The binder covered a mostly helical surface of a cyclase from Actinomycetota. At its heart lay a patch of alanines and a proline, with acidic side chains on the surrounding helices and loops. The binder, a minibinder of 87 residues, met this surface mainly with side chains from its strands.

Target sequence: MGSAEEAVVRRFYEEMNNDRKNEIAAELFSSDHEMHDPQVPGGPGPAGMAAAIAAYQDGVDGHWNIEEMFSAGDRVVVRWTGTGTHVGEMNGIPPTGNTIRVDAISIHRLADGKIAETWQVWDTLGFLQQLGAVPTS

Starting design: GADVEVELPFPDADGNLEVETAAPPGVSVSFEFDPDTKIGRVKIKNLRRGRVAAIITPDKPGAETVLATVRARDPDDVRIRVARIRR

Backbone model:
Amino acid sequence: MGSAEEAVVRRFYEEMNNDRKNEIAAELFSSDHEMHDPQVPGGPGPAGMAAAIAAYQDGVDGHWNIEEMFSAGDRVVVRWTGTGTHVGEMNGIPPTGNTIRVDAISIHRLADGKIAETWQVWDTLGFLQQLGAVPTS
Amino acid sequence: GADVEVELPFPDADGNLEVETAAPPGVSVSFEFDPDTKIGRVKIKNLRRGRVAAIITPDKPGAETVLATVRARDPDDVRIRVARIRR
Repeated sequence: MGSAEEAVVRRFYEEMNNDRKNEIAAELFSSDHEMHDPQVPGGPGPAGMAAAIAAYQDGVDGHWNIEEMFSAGDRVVVRWTGTGTHVGEMNGIPPTGNTIRVDAISIHRLADGKIAETWQVWDTLGFLQQLGAVPTS
Repeated sequence: GADVEVELPFPDADGNLEVETAAPPGVSVSFEFDPDTKIGRVKIKNLRRGRVAAIITPDKPGAETVLATVRARDPDDVRIRVARIRR
């Protein structure tokens, strides 16, 4: 059981994201952290993560819910759901008050006690539809 | 775009501070620290829309790490949020 690695990742979801303690980003993410999700465009490192997470925190009054977490080598895998209410501008879409619920899977690579790399897939089309986005042709 | 300065005290800093920043394309961010006054300044130029984040970590053990987040919806609608955490 990779308990130290899982603890770092759990702090990301619970303390940074859910408790809105974005100031801990540099404790959790390496300076060269890479995020592989085009819908999280904040750039490398902890400052990029802080900027990107703040955008979602401001747009959705909600919660990152860990559903499963496990380690495999230097990877921690998280299946999570994002839930909440659309309360702020997201991707140019004004707030609708709509209920948000999306499923996601993230893989986090740990190095030197910090998250060094993240791959993430989630239902971005469903998210945009829940936001009341203008349909694409 | 807007030019924004965020003034941040670092009363426990002795000199060296590590700075990490993120900004939208075309936005410049710099940081200056005055060791006599213990005041740091995050200087942002050409912010039209989006977010800038700056994380400043003094080298001294026990000193506070500072996160400054600046959001613009347009150049006349800028919001600043500052948070601190002691290591």

No experiment stood behind this work; structures and binding outcomes alike were computed predictions. Each candidate was made from the current lead, initially the starting design, and compared with it.

## Candidate 1: R84L

Binder Arg84, on strand 7, only grazed target Glu23. The verdict on the R84L variant: it was predicted to bind far worse. No reliable pose emerged, and so faint an original contact did not explain the loss. The edit was dropped.

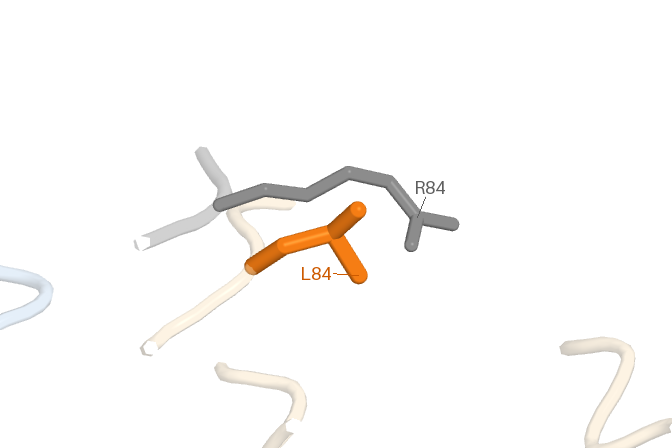
R84L, with the old side chain gray and the new one orange; target residues are blue in close-ups, but none was near enough to draw here. Throughout, dashed lines are the polar contacts of just the one model drawn; the text counts only contacts that most of the models share.

## Candidate 2: I55A/A83D

Binder Ile55, on strand 5, rested on target Pro46 and Ala47, and binder Ala83, on strand 7, lay against target Glu23. Compared with the current lead, I55A/A83D produced looser predicted binding and was set aside. Its placement was uncertain. Lost hydrophobic contact at 55 or repulsion between the new aspartate and target Glu23 could have been responsible.

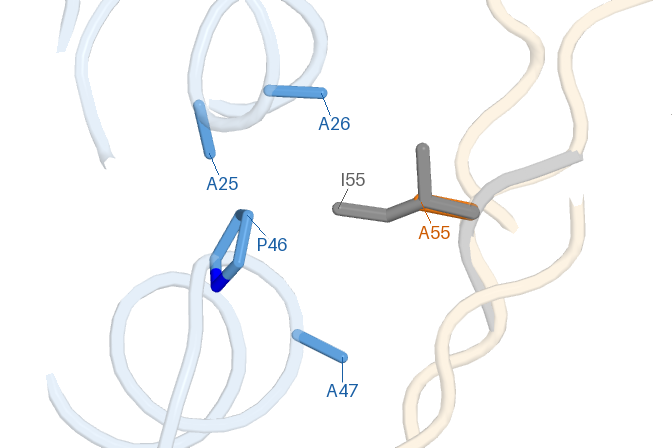
I55A, laid onto the earlier pose, with target Ala25, Ala26, Pro46 and Ala47.

## Candidate 3: F10L/I55F

Binder Phe10 sat in a loop without steady target contact, while Ile55 covered target Pro46 and Ala47. When F10L/I55F was introduced, modelled binding became far looser. The variant had no dependable pose and was discarded. A phenyl ring may have been too bulky at 55, though the loop edit could also have disturbed the fold.

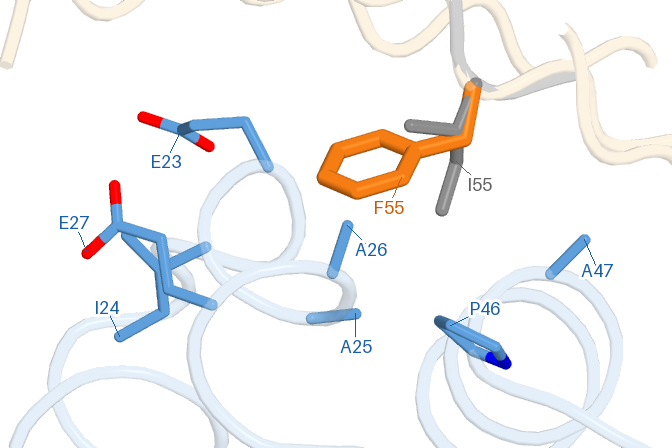
I55F, laid onto the earlier pose, with target Glu23 through Glu27, Pro46 and Ala47.

## Candidate 4: R84Q

Tried R84Q, at the binder arginine that brushed target Glu23; binding dropped sharply, per model. No convincing pose formed, and Arg84 stayed. Since polar and hydrophobic replacements both fared badly, its charge or length may have mattered in a way the contacts did not show.

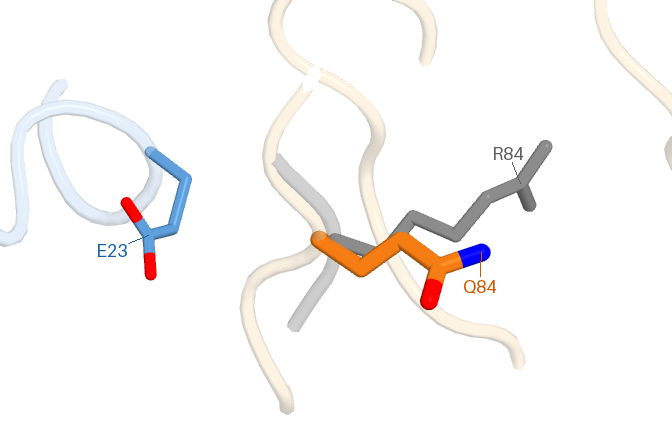
R84Q, laid onto the earlier pose, with target Glu23.

## Candidate 5: T21L/A83K

Binder Thr21, on strand 2, skimmed target Ala47, and binder Ala83 lay against target Glu23. The T21L/A83K variant was predicted to bind far better and became the current lead.

Lys83 still lay against target Glu23, but added a salt bridge to it and a hydrogen bond to the backbone of target Arg20. Leu21 remained marginal, and binder Glu20 gained a hydrogen bond to target Ser31. A long, positive side chain plausibly suited this acidic spot, although neither edit was tested alone.

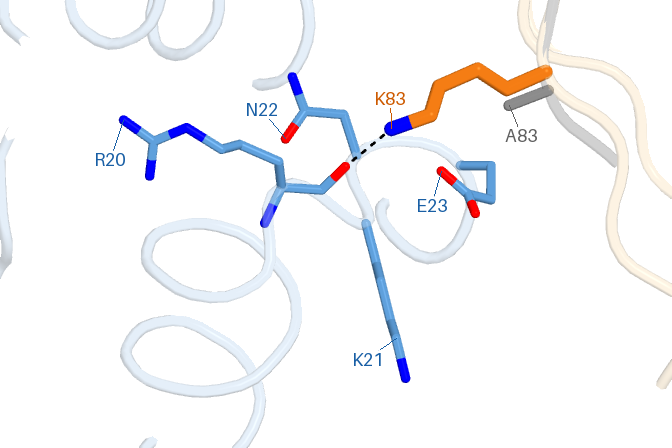
A83K with target Arg20, Lys21, Asn22 and Glu23.

## Candidate 6: A22I

Binder Ala22, on strand 2, sat against target Ala47. Relative to the current lead, A22I produced far looser predicted binding and was dropped. The binder could not be placed with confidence. A branched side chain probably needed more room than this close approach allowed.

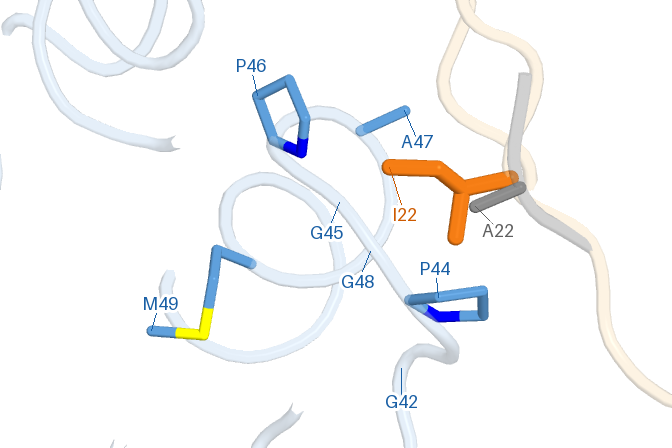
A22I, laid onto the earlier pose, with target Gly42 and Pro44 through Met49.

## Candidate 7: A22S/I85Y

Binder Ala22 touched target Ala47, and binder Ile85, on strand 7, touched target Glu23. With A22S/I85Y introduced, the prediction was looser binding, so the current lead stood.

Ser22 met target Gly43 and Ala47 and hydrogen-bonded to the Pro44 backbone. Tyr85 met target Asn22 and Glu23, hydrogen-bonding to the former. The pose shifted, however: binder Lys83 reached target Ala54 and Asp58, while binder Arg51 left target Ala51 and Ala54, and binder Glu20 lost its packing against target Ser31. The new bonds apparently did not repay the altered fit, and either edit could have caused it.

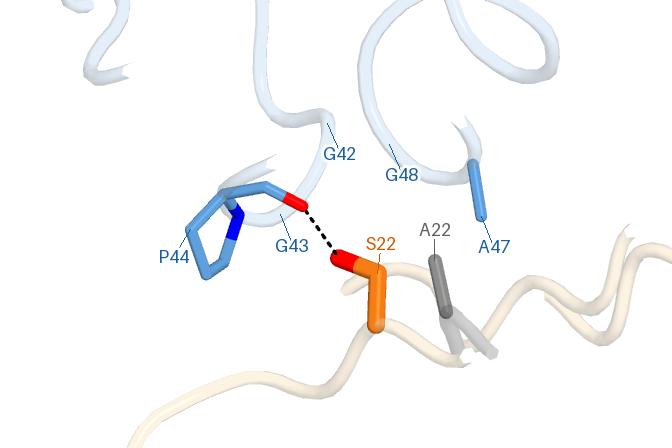
A22S with target Gly42, Gly43, Pro44, Ala47 and Gly48.

## Candidate 8: E20D/I55V

Binder Glu20, on strand 2, touched target Pro46 and hydrogen-bonded to Ser31; binder Ile55 covered target Pro46 and Ala47. Tried E20D/I55V; binding held about steady, per model, and neither edit was kept.

Val55 preserved both contacts. The shorter Asp20 settled against target Gly45, Pro46 and Ala47, hydrogen-bonding to the Ala47 backbone, while binder Arg87 lost a salt bridge to target Glu27. One hydrogen bond seemed to replace another, with valine similar enough to stand in for isoleucine.

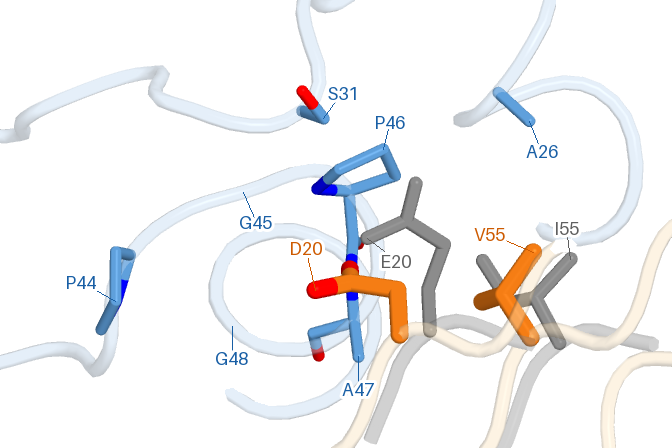
E20D/I55V with target Ala26, Ser31 and Pro44 through Gly48.

## Candidate 9: R49G

Binder Arg49, on strand 4, formed a salt bridge with target Glu89. The result for the R49G variant: it was predicted to bind worse, and was not retained. Gly49 made no lasting contact, and binder Arg51 slipped off target Ala51. The missing bridge was not necessarily the cause, since glycine's flexibility could have loosened the strand.

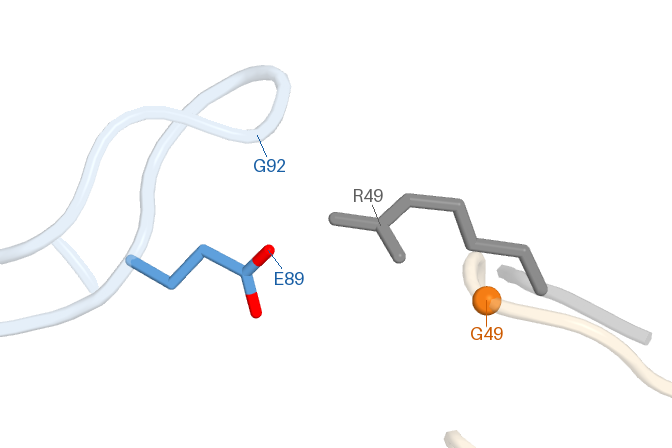
R49G with target Glu89 and Gly92.

## Candidate 10: R51K/K83A

Binder Arg51, on strand 5, stretched over target Ala51, Ala54 and Ala55 and paired with Asp58. Binder Lys83 held target Glu23 and the Arg20 backbone. Against the current lead, R51K/K83A produced far looser computed binding and was rejected.

No trustworthy pose remained. Alanine could not supply the polar bonds of Lys83, and lysine at 51 kept the charge without arginine's reach or flat guanidinium group. Either loss might have dominated.

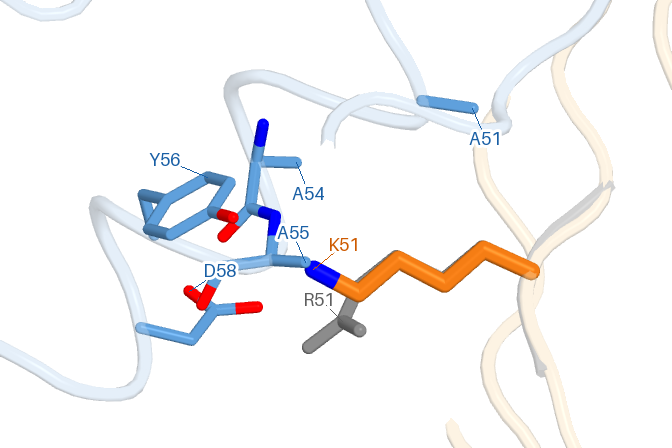
R51K, laid onto the earlier pose, with target Ala51, Ala54, Ala55, Tyr56 and Asp58.

## Candidate 11: R51I/I55Y

Binder Arg51 linked the target's alanine patch to Asp58, and binder Ile55 rested on target Pro46 and Ala47. Introducing R51I/I55Y gave far looser predicted binding, with no settled pose, and the pair was dropped. Isoleucine could not form the salt bridge and tyrosine may have crowded the surface, but their effects were not separated.

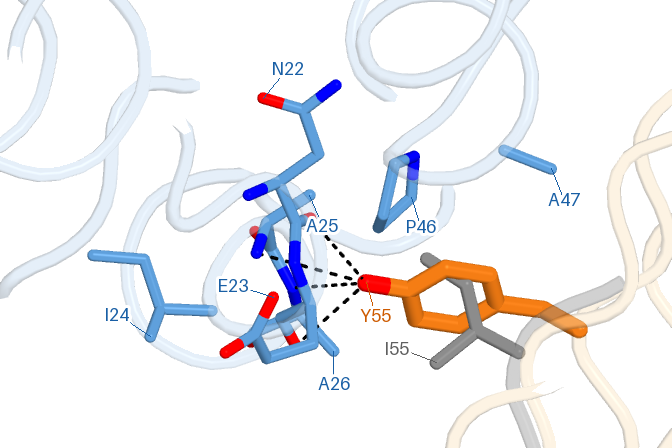
I55Y with target Asn22 through Ala26, Pro46 and Ala47.

## Candidate 12: R51Y/R73E

Binder Arg51 paired with target Asp58, while binder Arg73, on strand 6, only just reached target Glu89. Tried R51Y/R73E; binding fell steeply, per model, and both arginines stayed. The pose was unresolved. Removing positive charges and adding a negative one probably suited this acidic surface poorly.

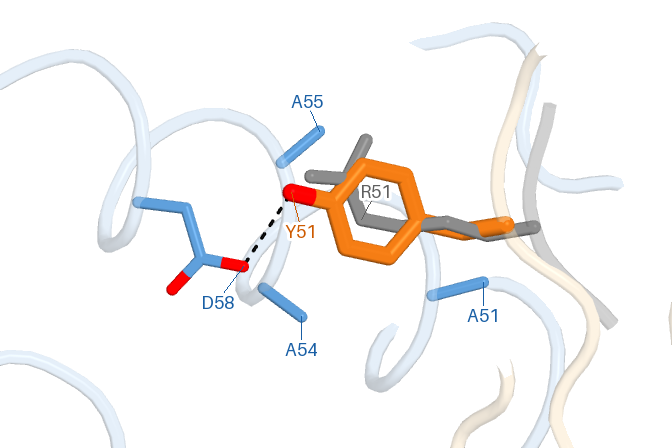
R51Y with target Ala51, Ala54, Ala55 and Asp58.

## Candidate 13: L21T/V27T

Binder Leu21 grazed target Ala47, and binder Val27, in a loop, had no regular target contact. The L21T/V27T variant was predicted to bind better and became the current lead. The restored Thr21 still only grazed target Ala47, and Thr27 made no steady contact, so the contacts did not explain the gain. Leucine at 21 was evidently dispensable in this setting.

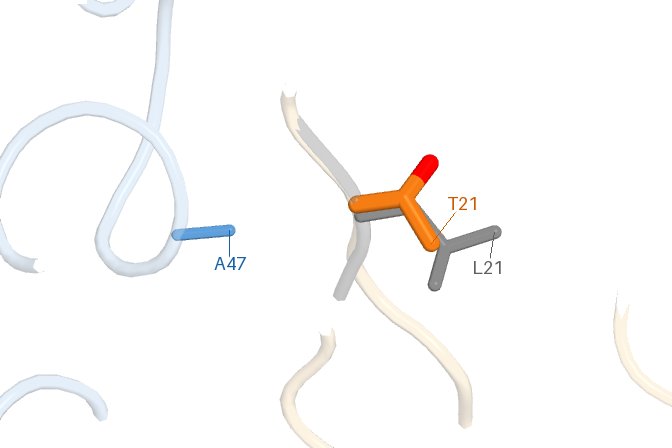
L21T with target Ala47.

## Candidate 14: R49S/R73K

In the current lead, binder Arg49 and Arg73 both formed salt bridges with target Glu89. By comparison, R49S/R73K produced far looser modelled binding and was discarded. Ser49 had no stable contact, Lys73 scarcely reached target Glu89, and binder Glu20 lost its hydrogen bond to target Ser31. Weakening both links to that glutamate at once may have been the problem.

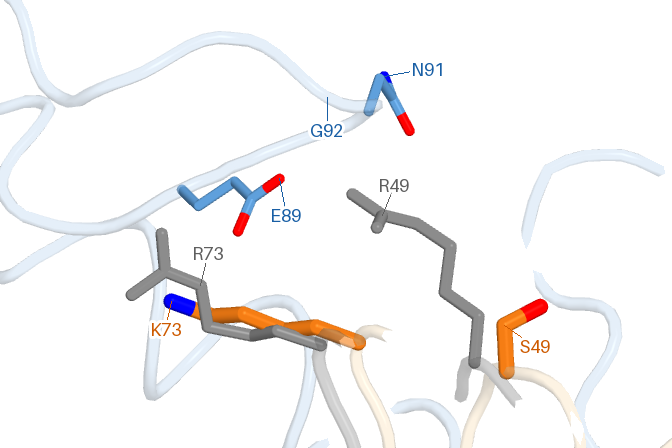
R49S/R73K with target Glu89, Asn91 and Gly92.

## Candidate 15: I85H

Binder Ile85 leaned on target Glu23. When I85H was introduced, predicted binding tightened, and this variant became the current lead. His85 kept that contact, extended to target Ile24 and Glu27, and hydrogen-bonded to Glu27. A compact polar ring likely matched these acidic neighbours better than a pure hydrocarbon did.

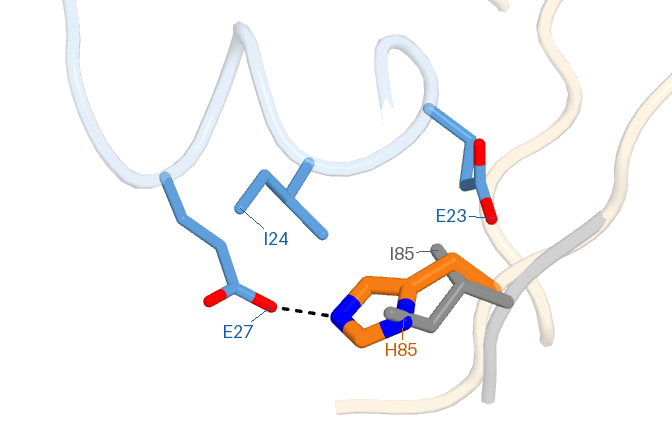
I85H with target Glu23, Ile24 and Glu27.

## Candidate 16: T37K/L67A

Binder Thr37 lay in a loop with no consistent target contact, whereas Leu67, on strand 6, nestled against target Asn22, Glu23 and Ala50. Tried T37K/L67A; binding dropped sharply, per model, and the edits were left behind.

Ala67 reached only target Glu23, Lys37 gained no steady partner, and binder His85 lost its packing against target Glu27. Lost bulk at 67 seemed the likelier cause, though it was not isolated.

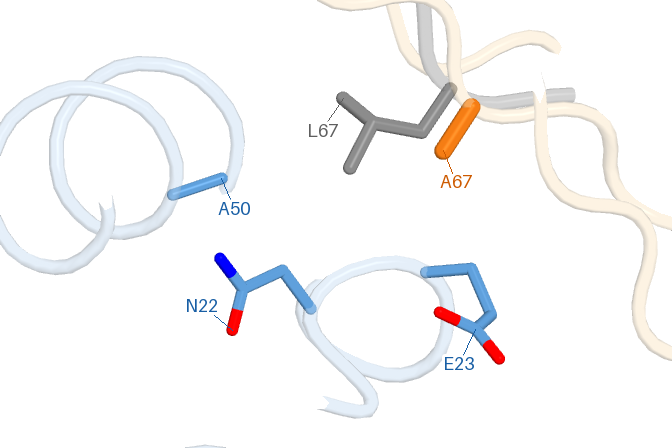
L67A with target Asn22, Glu23 and Ala50.

## Candidate 17: R49E

Binder Arg49 was still paired with target Glu89. The verdict on the charge-reversed R49E variant: it was predicted to bind about the same, and was not adopted.

Glu49 made no persistent contact. Binder Arg87 gained a salt bridge to target Glu27, while binder His85 lost its packing there. The bridge from 49 thus appeared expendable, perhaps because binder Arg73 still served target Glu89 or the new bridge compensated.

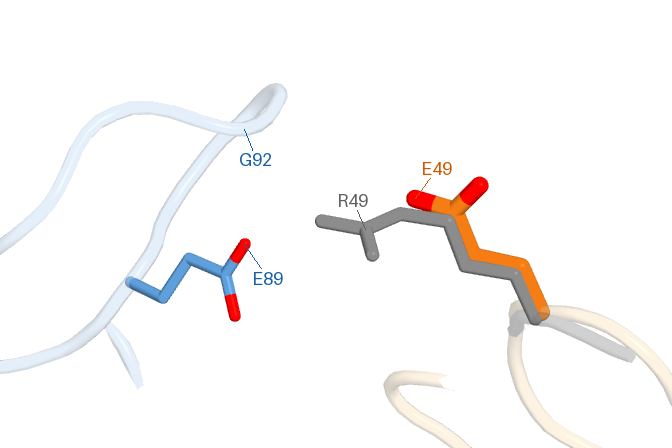
R49E with target Glu89 and Gly92.

## Candidate 18: E20N/R87E

Binder Glu20 engaged target Ser31 and Pro46, and the binder's terminal Arg87 lay against target Glu27. Compared with the current lead, E20N/R87E produced roughly equivalent predicted binding and was not carried forward.

Asn20 moved onto target Gly45, Pro46 and Ala47, hydrogen-bonding to the Ala47 backbone as aspartate had. Glu87 stayed against target Glu27 despite their like charges, and binder Arg71 replaced Arg81 as a partner of target Asp58. Such exchanges, and a flexible chain end, may have absorbed the edits.

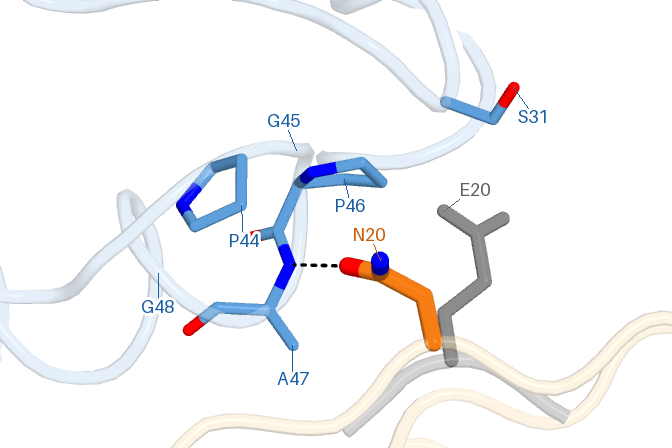
E20N with target Ser31 and Pro44 through Gly48.

## Overall best and what the predictions favored

The best design was candidate 15, which differed from the start by V27T/A83K/I85H and was predicted to bind far better.

Final design: GADVEVELPFPDADGNLEVETAAPPGTSVSFEFDPDTKIGRVKIKNLRRGRVAAIITPDKPGAETVLATVRARDPDDVRIRVKRHRR

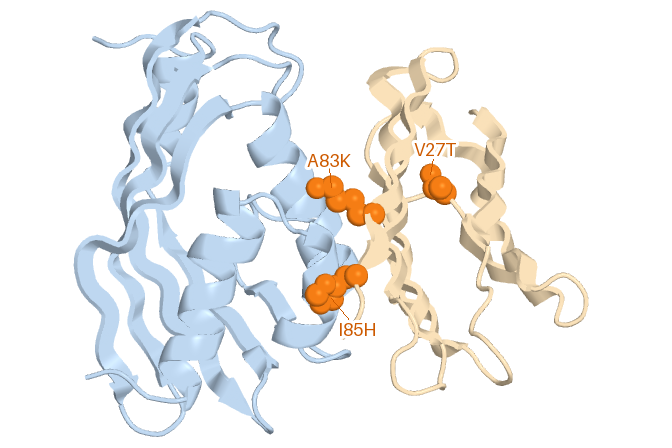
The final complex, with the target pale blue, the binder pale orange and side chains that differ from the start as orange spheres.

The predictions favored a snug aliphatic centre over target Pro46 and the alanine patch: small Ala22 in the binder, isoleucine or valine at 55, and a full-sized Leu67. Around it, they favored positive or hydrogen-bonding partners for the target's acids: binder Arg51 for Asp58, Lys83 for Glu23, His85 for Glu27, and arginine, as at 73, for Glu89. Several of these preferences rested on paired edits. Binder Arg84 was also preferred despite its minimal contact, whereas positions 20 and 87 tolerated the polar swaps tried.

The changes to avoid in the binder, by these predictions, were bulk at 22, glycine at 49 and replacement of Arg84. Paired edits also counted against aromatic rings at 55, alanine at 55 or 67, acids at 73 or 83, and giving up Arg51.